# Mutations in a nanobody against coffee R1A-3

The target was late blight resistance protein homolog R1A-3 from Coffea arabica.

Target sequence, possibly one domain of the protein: MEGQRWELMEGGFPKLRVLTLTYFKVVEWTETDPDSDDYFLCLQQLNLDSTRILKMMPSCLGRISTLETIEIDHCGDRVKSLVREIEEAQKNYGNVNLEIIID

Starting nanobody, numbered sequentially along the chain: QVQLVESGGGLVQAGGSLRLSCAASGSIYRILNSGWYRQAPGKQRELVATIFSDGSTDYADSVKGRFTISRDNAKNTVYLQMNSLKPEDTAVYYCRHLIFTRRPYRPYWGQGTQVTVSS

Predicted starting complex, target first:
Amino acid sequence: MEGQRWELMEGGFPKLRVLTLTYFKVVEWTETDPDSDDYFLCLQQLNLDSTRILKMMPSCLGRISTLETIEIDHCGDRVKSLVREIEEAQKNYGNVNLEIIID
Amino acid sequence: QVQLVESGGGLVQAGGSLRLSCAASGSIYRILNSGWYRQAPGKQRELVATIFSDGSTDYADSVKGRFTISRDNAKNTVYLQMNSLKPEDTAVYYCRHLIFTRRPYRPYWGQGTQVTVSS
């Protein structure tokens, strides 16, 4: 199955606090510069709903110090594994209060 | 500095097998996630297989039952065993490791290795 890519651009969404992706048809969600931290500077909550084909998430999600919650709903085991790796990265950088909600 | 070295590609007849290897070297604290991707001429790169930090695996439907991803954490190496190869598997294969160094974790990509399956 062929899928779409979304490449997150530096400086995008600087005031966004909550991101909700429903029926997100992207297979590869990446960032243009994985060494940059200039992504989602205010993001507190990420919600994924019915996002079943996603195979890659941007590594910057593991480094966002403001992130408080990731909720996934009807997304399947692959997305659960991706989110658990984000959680592990966040814990290694000191964000031990990140809450993962899986439905 | 992290470097990825791929090996094991080449020319093989349909029905044959190849084993790809991708070793990561440098200042590596931990590898979280490893995977293999492929890109045929004129097509988008596609995910072939992933092995997650907990050891679970995921495969593209087109390769399930034929390809096996595995890793050796002591060698920081990921492998792709490719059996029952078809001409449709012809592509440049890229490895990807999601790696912690002393800096924030990020993905690293290999340079690619050609796999050609002749009929």
């Amino acid at each position: 199955m062929e899928g779409q890519r979304w490449e997150l651009m530096e400086g995008g969404f600087p005031k966004l606090r909550v991101l909700t992706l429903t029926y997100f048809k992207v297979v590869e969600w990446t960032e243009t510069d994985p060494d940059s931290d200039d992504y989602f500077l205010c993001l507190q909550q990420l919600n994924l709903d019915s996002t079943r084909i996603l195979k890659m998430m941007p590594s910057c999600l593991g480094r966002i110090s403001t992130l408080e919650t990731i909720e996934i709903d009807h997304c399947g085991d692959r997305v659960k594994s991706l989110v658990r790796e984000i959680e592990e990265a966040q814990k290694n950088y000191g964000n031990v209060n990140l809450e993962i909600i899986i439905d | 500095q992290v470097q990825l070295v791929e090996s094991g590609g080449g020319l093989v007849q349909a029905g044959g097998s190849l084993r790809l290897s991708c070793a990561a070297s440098g200042s590596i604290y931990r590898i979280l996630n490893s995977g293999w991707y492929r890109q045929a001429p004129g097509k988008q790169r596609e995910l072939v297989a992933t092995i997650f930090s907990d050891g679970s695996t995921d495969y593209a439907d087109s390769v399930k039952g034929r390809f096996t991803i595995s890793r050796d954490n002591a060698k920081n190496t990921v492998y792709l065993q490719m059996n029952s190869l078809k001409p449709e598997d012809t592509a440049v294969y890229y490895c990807r490791h999601l790696i912690f160094t002393r800096r924030p974790y990020r993905p690293y990509w290999g340079q690619g290795t050609q796999v050609t399956v002749s009929s």

All structures and outcomes here were computed by a model rather than measured, and real binding may differ.

1. The first trial made Y29E in the nanobody's CDR1, where Tyr29 had no steady contact with the target. The variant ranked better than the starting design and became the current lead. Glu29 formed no lasting contact either, so the interface did not explain the gain from exchanging an aromatic ring for a carboxylate.

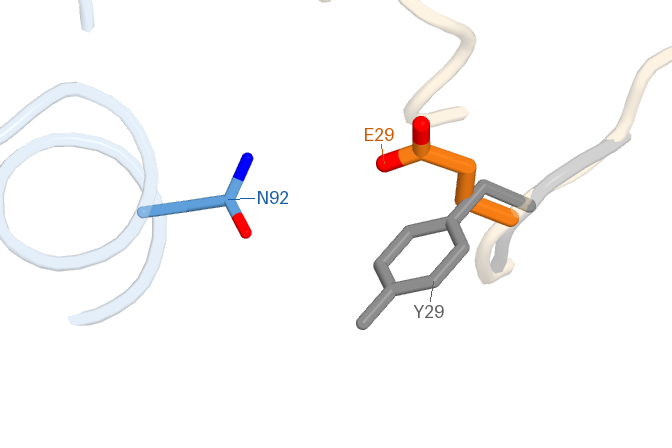
Y29E is shown with target Asn92, the old side chain in gray, the new one in orange and the target's residues in blue. Only one of the repeated predictions is pictured each time, with dashes for its possible hydrogen bonds; some don't hold up in repeat predictions, and the text doesn't count them.

2. L98A shortened a CDR3 residue, Leu98, that only grazed the target's Ser59. The mutant was predicted to bind worse and was set aside. The model could not place it on the target with confidence. Since leucine contributed so little direct contact, its bulk may have served to support the shape of CDR3.

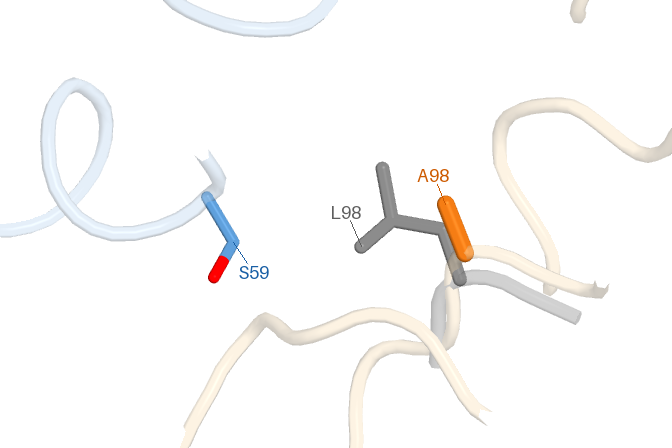
A close-up shows L98A with target Ser59.

3. In CDR1, Asn33 hydrogen-bonded to the target's helical residue Glu85 and packed against it. The mutation N33T ranked far lower than the current lead, and no reliable complex emerged. Threonine can also donate a hydrogen bond, but it is shorter and branches close to the backbone. It probably could not present its donor where the asparagine amide had met the carboxylate.

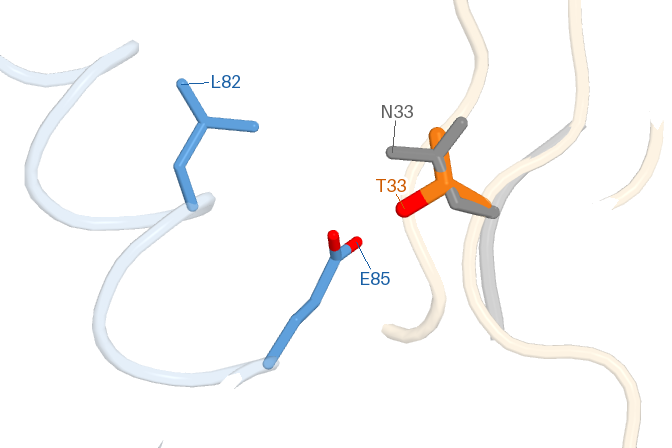
N33T is laid onto the earlier design's pose, with target Leu82 and Glu85.

4. The next trial combined E29F + L98A. Glu29 had no stable partner on the target, and Leu98 lightly brushed the target's Ser59. By the score the pair was far inferior, and its binding mode was uncertain. The loss exceeded that of L98A alone, suggesting that phenylalanine added a penalty of its own. This agreed with the earlier preference for glutamate over an aromatic residue at position 29.

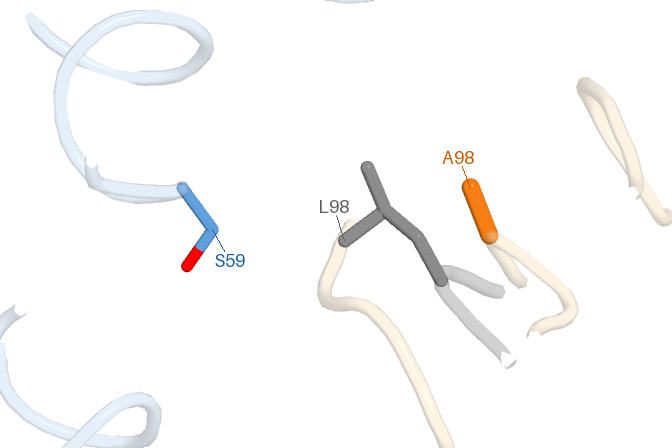
The L98A mutation of this pair appears with target Ser59.

5. R30I replaced CDR1 Arg30, which formed a salt bridge with Glu88 on a target helix. The variant ranked worse and was not kept. Ile30 packed against the target's Asn92 but could not replace the charge pair. CDR3 also lost contacts: Phe100 left target Ala89, and Tyr105 gave up its packing and backbone hydrogen bond with target Tyr93. The salt bridge may therefore have helped to seat the neighboring loop as well.

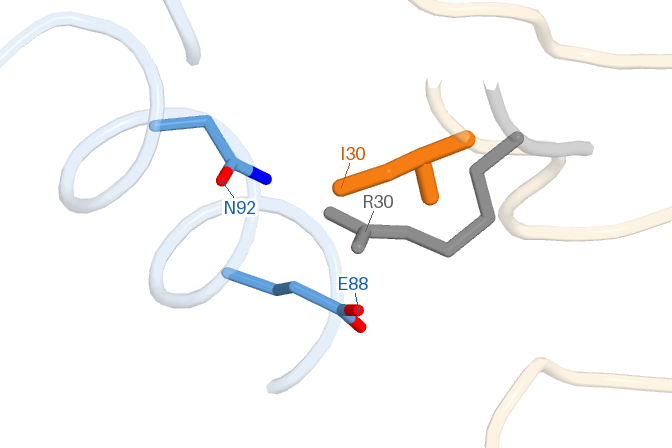
R30I is drawn with target Glu88 and Asn92.

6. R30N + Y105D altered CDR1 and CDR3 together. Arg30 paired with the target's Glu88. Tyr105 lay against the target's helical residues Ser59, Gly62, Arg63, Ala89 and Tyr93, with backbone hydrogen bonds to Arg63 and Tyr93. Predicted binding was far worse, and the current lead stood. The model found no convincing arrangement for the complex. Asparagine removed a complementary charge, while aspartate brought a carboxylate, which is costly to bury, to a packing site. Either could have been responsible.

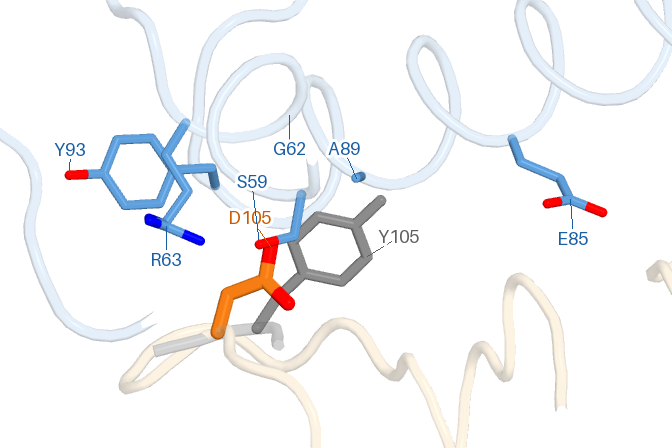
Y105D is shown among target Ser59, Gly62, Arg63, Glu85, Ala89 and Tyr93.

7. R30W exchanged Arg30, the salt-bridge partner of target Glu88, for a large aromatic residue. It ranked far below the current lead, with no dependable placement on the target. Like isoleucine and asparagine, tryptophan lacks a positive charge, so the common problem was probably loss of the ion pair. Its rigid ring may also have been harder to accommodate than isoleucine.

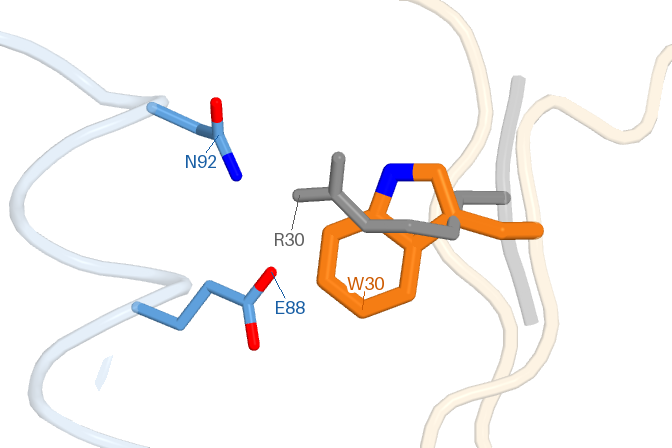
The view shows R30W with target Glu88 and Asn92.

8. Y105L changed the CDR3 tyrosine that packed on target Ser59, Gly62, Arg63, Ala89 and Tyr93 and made backbone hydrogen bonds to Arg63 and Tyr93. This mutant was superior by the score and became the current lead. Leu105 retained the backbone bond to Arg63 and the packing on Ala89. The other contacts lapsed, as did a backbone hydrogen bond between framework Arg45 and target Arg5. A shorter list of contacts did not account for the gain, although a compact hydrophobic side chain may have fitted more easily between the helices.

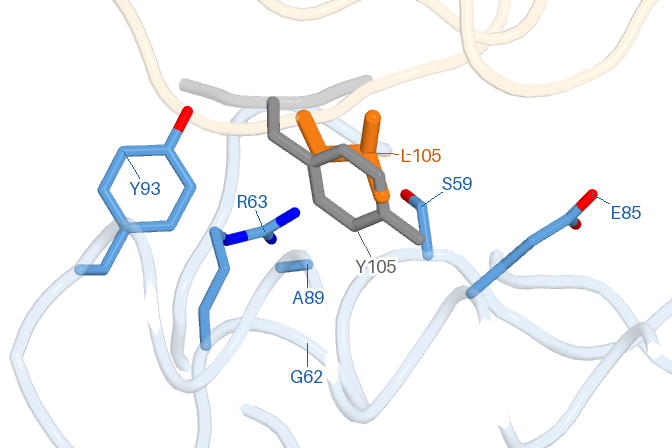
Y105L appears with target Ser59, Gly62, Arg63, Glu85, Ala89 and Tyr93.

9. The adjacent CDR3 residue, Pro104, rested on the target's Arg63 and Tyr93. With P104G the design ranked higher, and the mutation was carried forward. Gly104 made only faint contact with those residues, but the nanobody gained contacts elsewhere. Leu105 packed on target Ser59, Arg106 hydrogen-bonded to the backbone of target Pro34, and Leu32 packed on target Glu85. The nanobody's Asp58 lost its packing on target Arg78. Removing the proline ring probably freed the loop to settle its neighboring residues against the target.

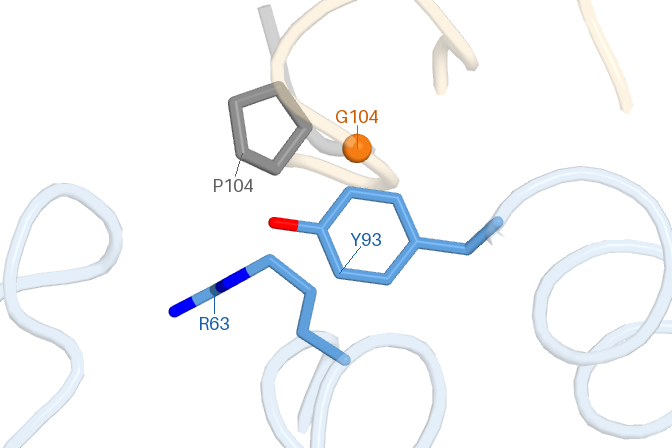
P104G is shown with target Arg63 and Tyr93.

10. N33K put a positive charge in place of Asn33, which packed on and hydrogen-bonded to target Glu85. The variant was predicted to bind far worse and was discarded. Its position on the target could not be established. Although lysine complements glutamate in charge, its long side chain was probably ill suited to a site that asparagine spanned at close range.

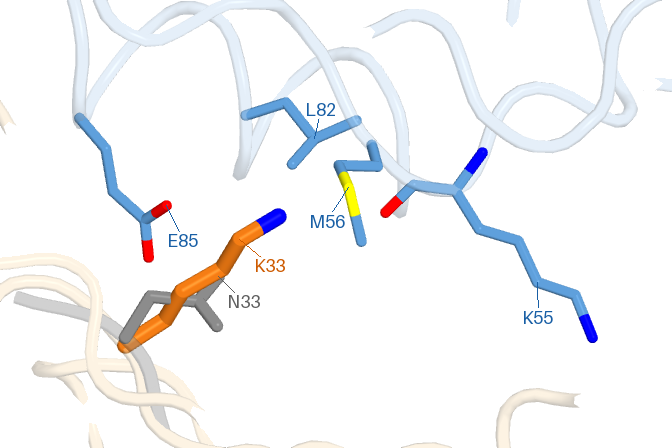
N33K is superimposed on the earlier design's pose, with target Lys55, Met56, Leu82 and Glu85.

11. N33R replaced the same asparagine, with its hydrogen bond and packing to target Glu85, by arginine. The result was far inferior by the score, leaving the current lead unchanged. Arg33 did form a salt bridge with Glu85 and pack against it, and Phe100 gained packing on target Glu88. However, Ser53 lost its backbone hydrogen bond to Glu85, Phe52 left target Leu82, and Arg30 no longer packed on Glu88. The longer side chain apparently made its ion pair at the expense of the surrounding fit. Taken with threonine and lysine, this suggested that geometry mattered more than charge at position 33.

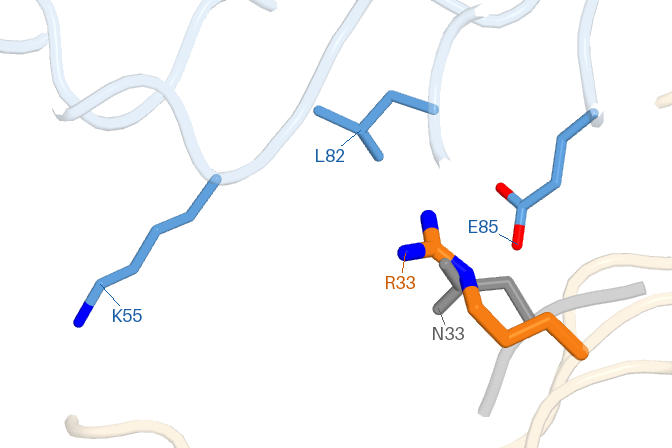
N33R is drawn with target Lys55, Leu82 and Glu85.

12. L105W enlarged Leu105, which by then packed on target Ser59 and Ala89 and made backbone hydrogen bonds to Ser59 and Arg63. It ranked far worse, so leucine stayed. The model gave no trustworthy complex. The indole was probably too bulky for this site, consistent with leucine having outranked tyrosine.

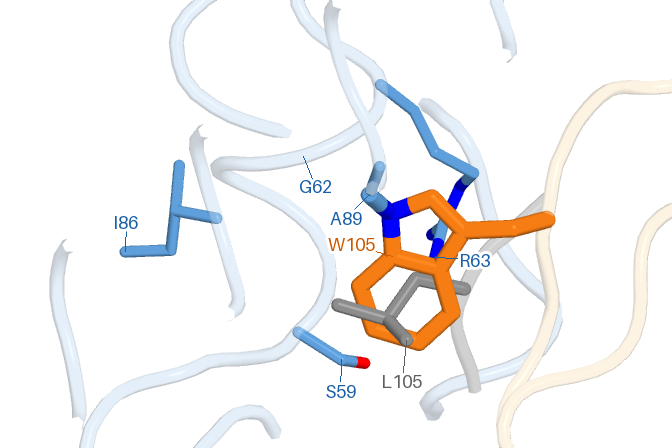
L105W is shown with target Ser59, Gly62, Arg63, Ile86 and Ala89.

13. F100I + R103Y changed two CDR3 residues. Phe100 packed on the target's Ala89, Asn92 and Tyr93, whereas Arg103 only skimmed its Arg63 and Tyr93. The double mutant was predicted to bind far better and became the current lead. Ile100 packed on Glu88, Ala89 and Asn92, while Tyr103 remained as marginal as arginine had been. Elsewhere, Glu29 gained a hydrogen bond to target Asn92, Leu32 packed on target Glu88, and Asp54 hydrogen-bonded to target Ser81. The smaller isoleucine may have let CDR1 and CDR2 close against the helix, and tyrosine may have relieved repulsion from Arg63. Neither mutation was tested alone, so the gain belonged to the pair.

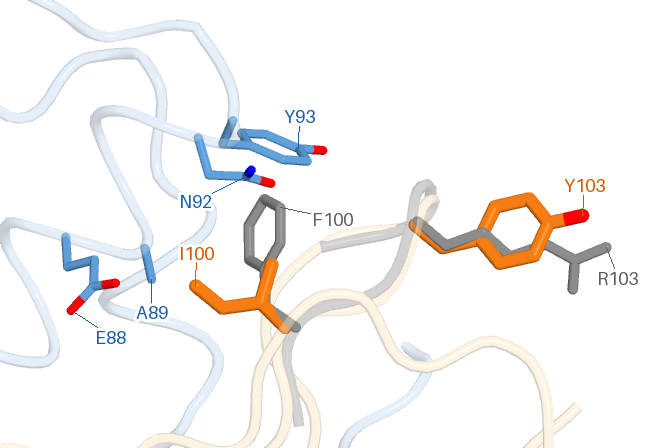
F100I + R103Y appear with target Glu88, Ala89, Asn92 and Tyr93.

14. D58S + Y103R changed CDR2 Asp58, which formed a salt bridge with target Arg78, and reverted Tyr103, which lay at the edge of target Arg63 and Tyr93. The combination ranked lower and was not retained. Ser58 hydrogen-bonded to and packed on the target's loop residue Lys55, while Arg103 again made little contact. Trading a salt bridge for a neutral hydrogen bond was a plausible cause, but the restored positive charge near Arg63 could also have contributed.

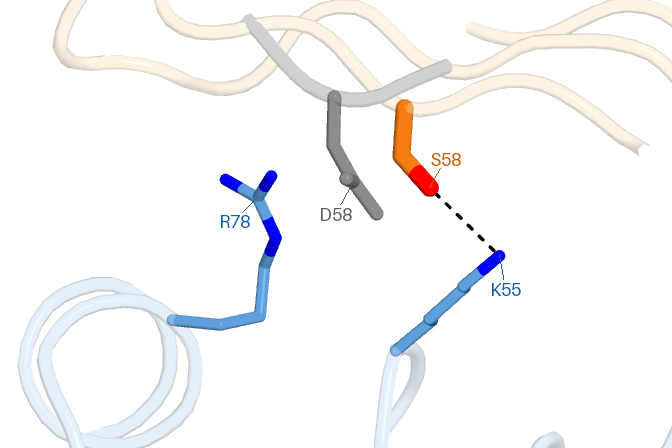
The D58S mutation is shown with target Lys55 and Arg78.

15. S53A removed the hydroxyl of CDR2 Ser53, which packed on target Glu85 and hydrogen-bonded to it through both side chain and backbone. The variant ranked about the same, and the current lead kept its serine. Ala53 preserved the backbone bond and the packing. The hydroxyl thus seemed dispensable, perhaps because its bond to Glu85 was little better than one to water.

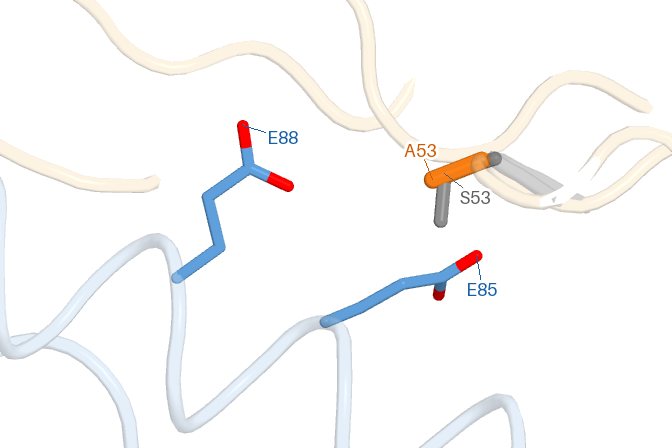
S53A is drawn with target Glu85 and Glu88.

16. F52Q + R106W altered CDR2 and CDR3. Phe52 packed on the target's Arg78, Ser81 and Leu82. Arg106 packed on the target's loop residues Pro34 and Asp35, bonding to the backbone of the former and forming a salt bridge with the latter, though it lay near the like charge of Arg63. The pair ranked far lower and was dropped. Gln52 hydrogen-bonded to Glu85 but lost the ring's packing. Trp106 spread over target Pro34, Asp35, Ser36, Asp37 and Arg63 without the former polar bonds, and Asp58 gained packing on target Lys55 and Arg78. The new contacts apparently did not repay the lost aromatic packing and salt bridge, whose shares could not be separated.

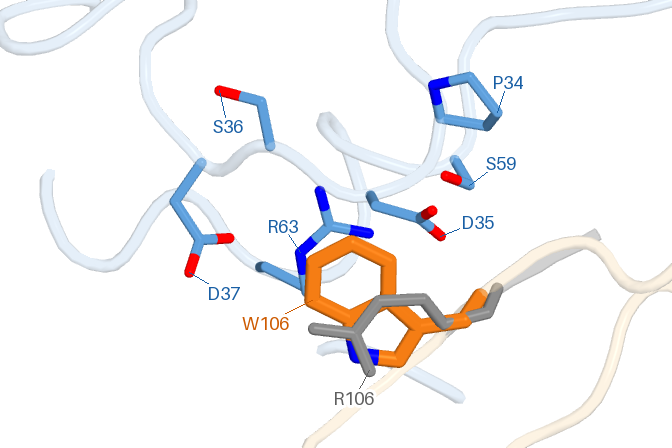
R106W is shown with target Pro34, Asp35, Ser36, Asp37, Ser59 and Arg63.

The best design was that of trial 13, carrying Y29E + F100I + R103Y + P104G + Y105L. It ranked far better than the starting nanobody, and its interface was predicted with confidence.

Final sequence: QVQLVESGGGLVQAGGSLRLSCAASGSIERILNSGWYRQAPGKQRELVATIFSDGSTDYADSVKGRFTISRDNAKNTVYLQMNSLKPEDTAVYYCRHLIITRYGLRPYWGQGTQVTVSS

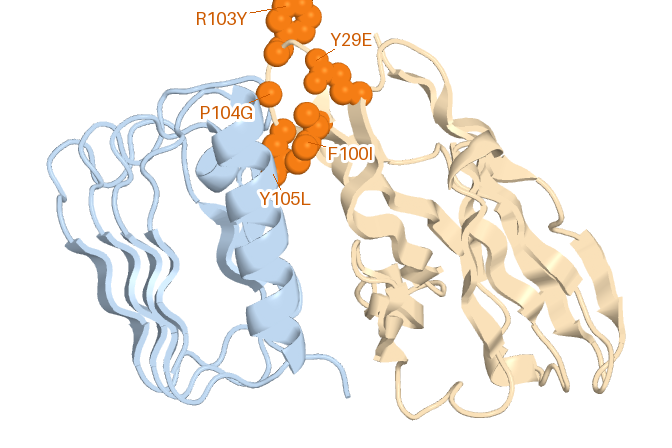
The final complex shows the target in pale blue and the nanobody in pale orange, with side chains that differ from the start as orange spheres.

The predictions favored a binder that met the target's helical Glu85 and Glu88 with precise polar partners: asparagine at position 33, the backbone of a small residue at 53, and arginine at 30. In CDR3 they favored medium-sized aliphatic residues against target Ala89, namely leucine at 105 and isoleucine at 100, the latter tested only together with Tyr103. Glycine at 104, leucine at 98 and glutamate at 29 were preferred despite modest direct contact. With less certainty, since they were changed only in pairs, the predictions supported keeping Phe52 against target Leu82, Asp58 opposite Arg78 and Arg106 opposite Asp35. They disfavored long basic residues or threonine at 33, uncharged residues at 30 and large rings at 105, and they gave no reward to new contacts that displaced a well-fitted network.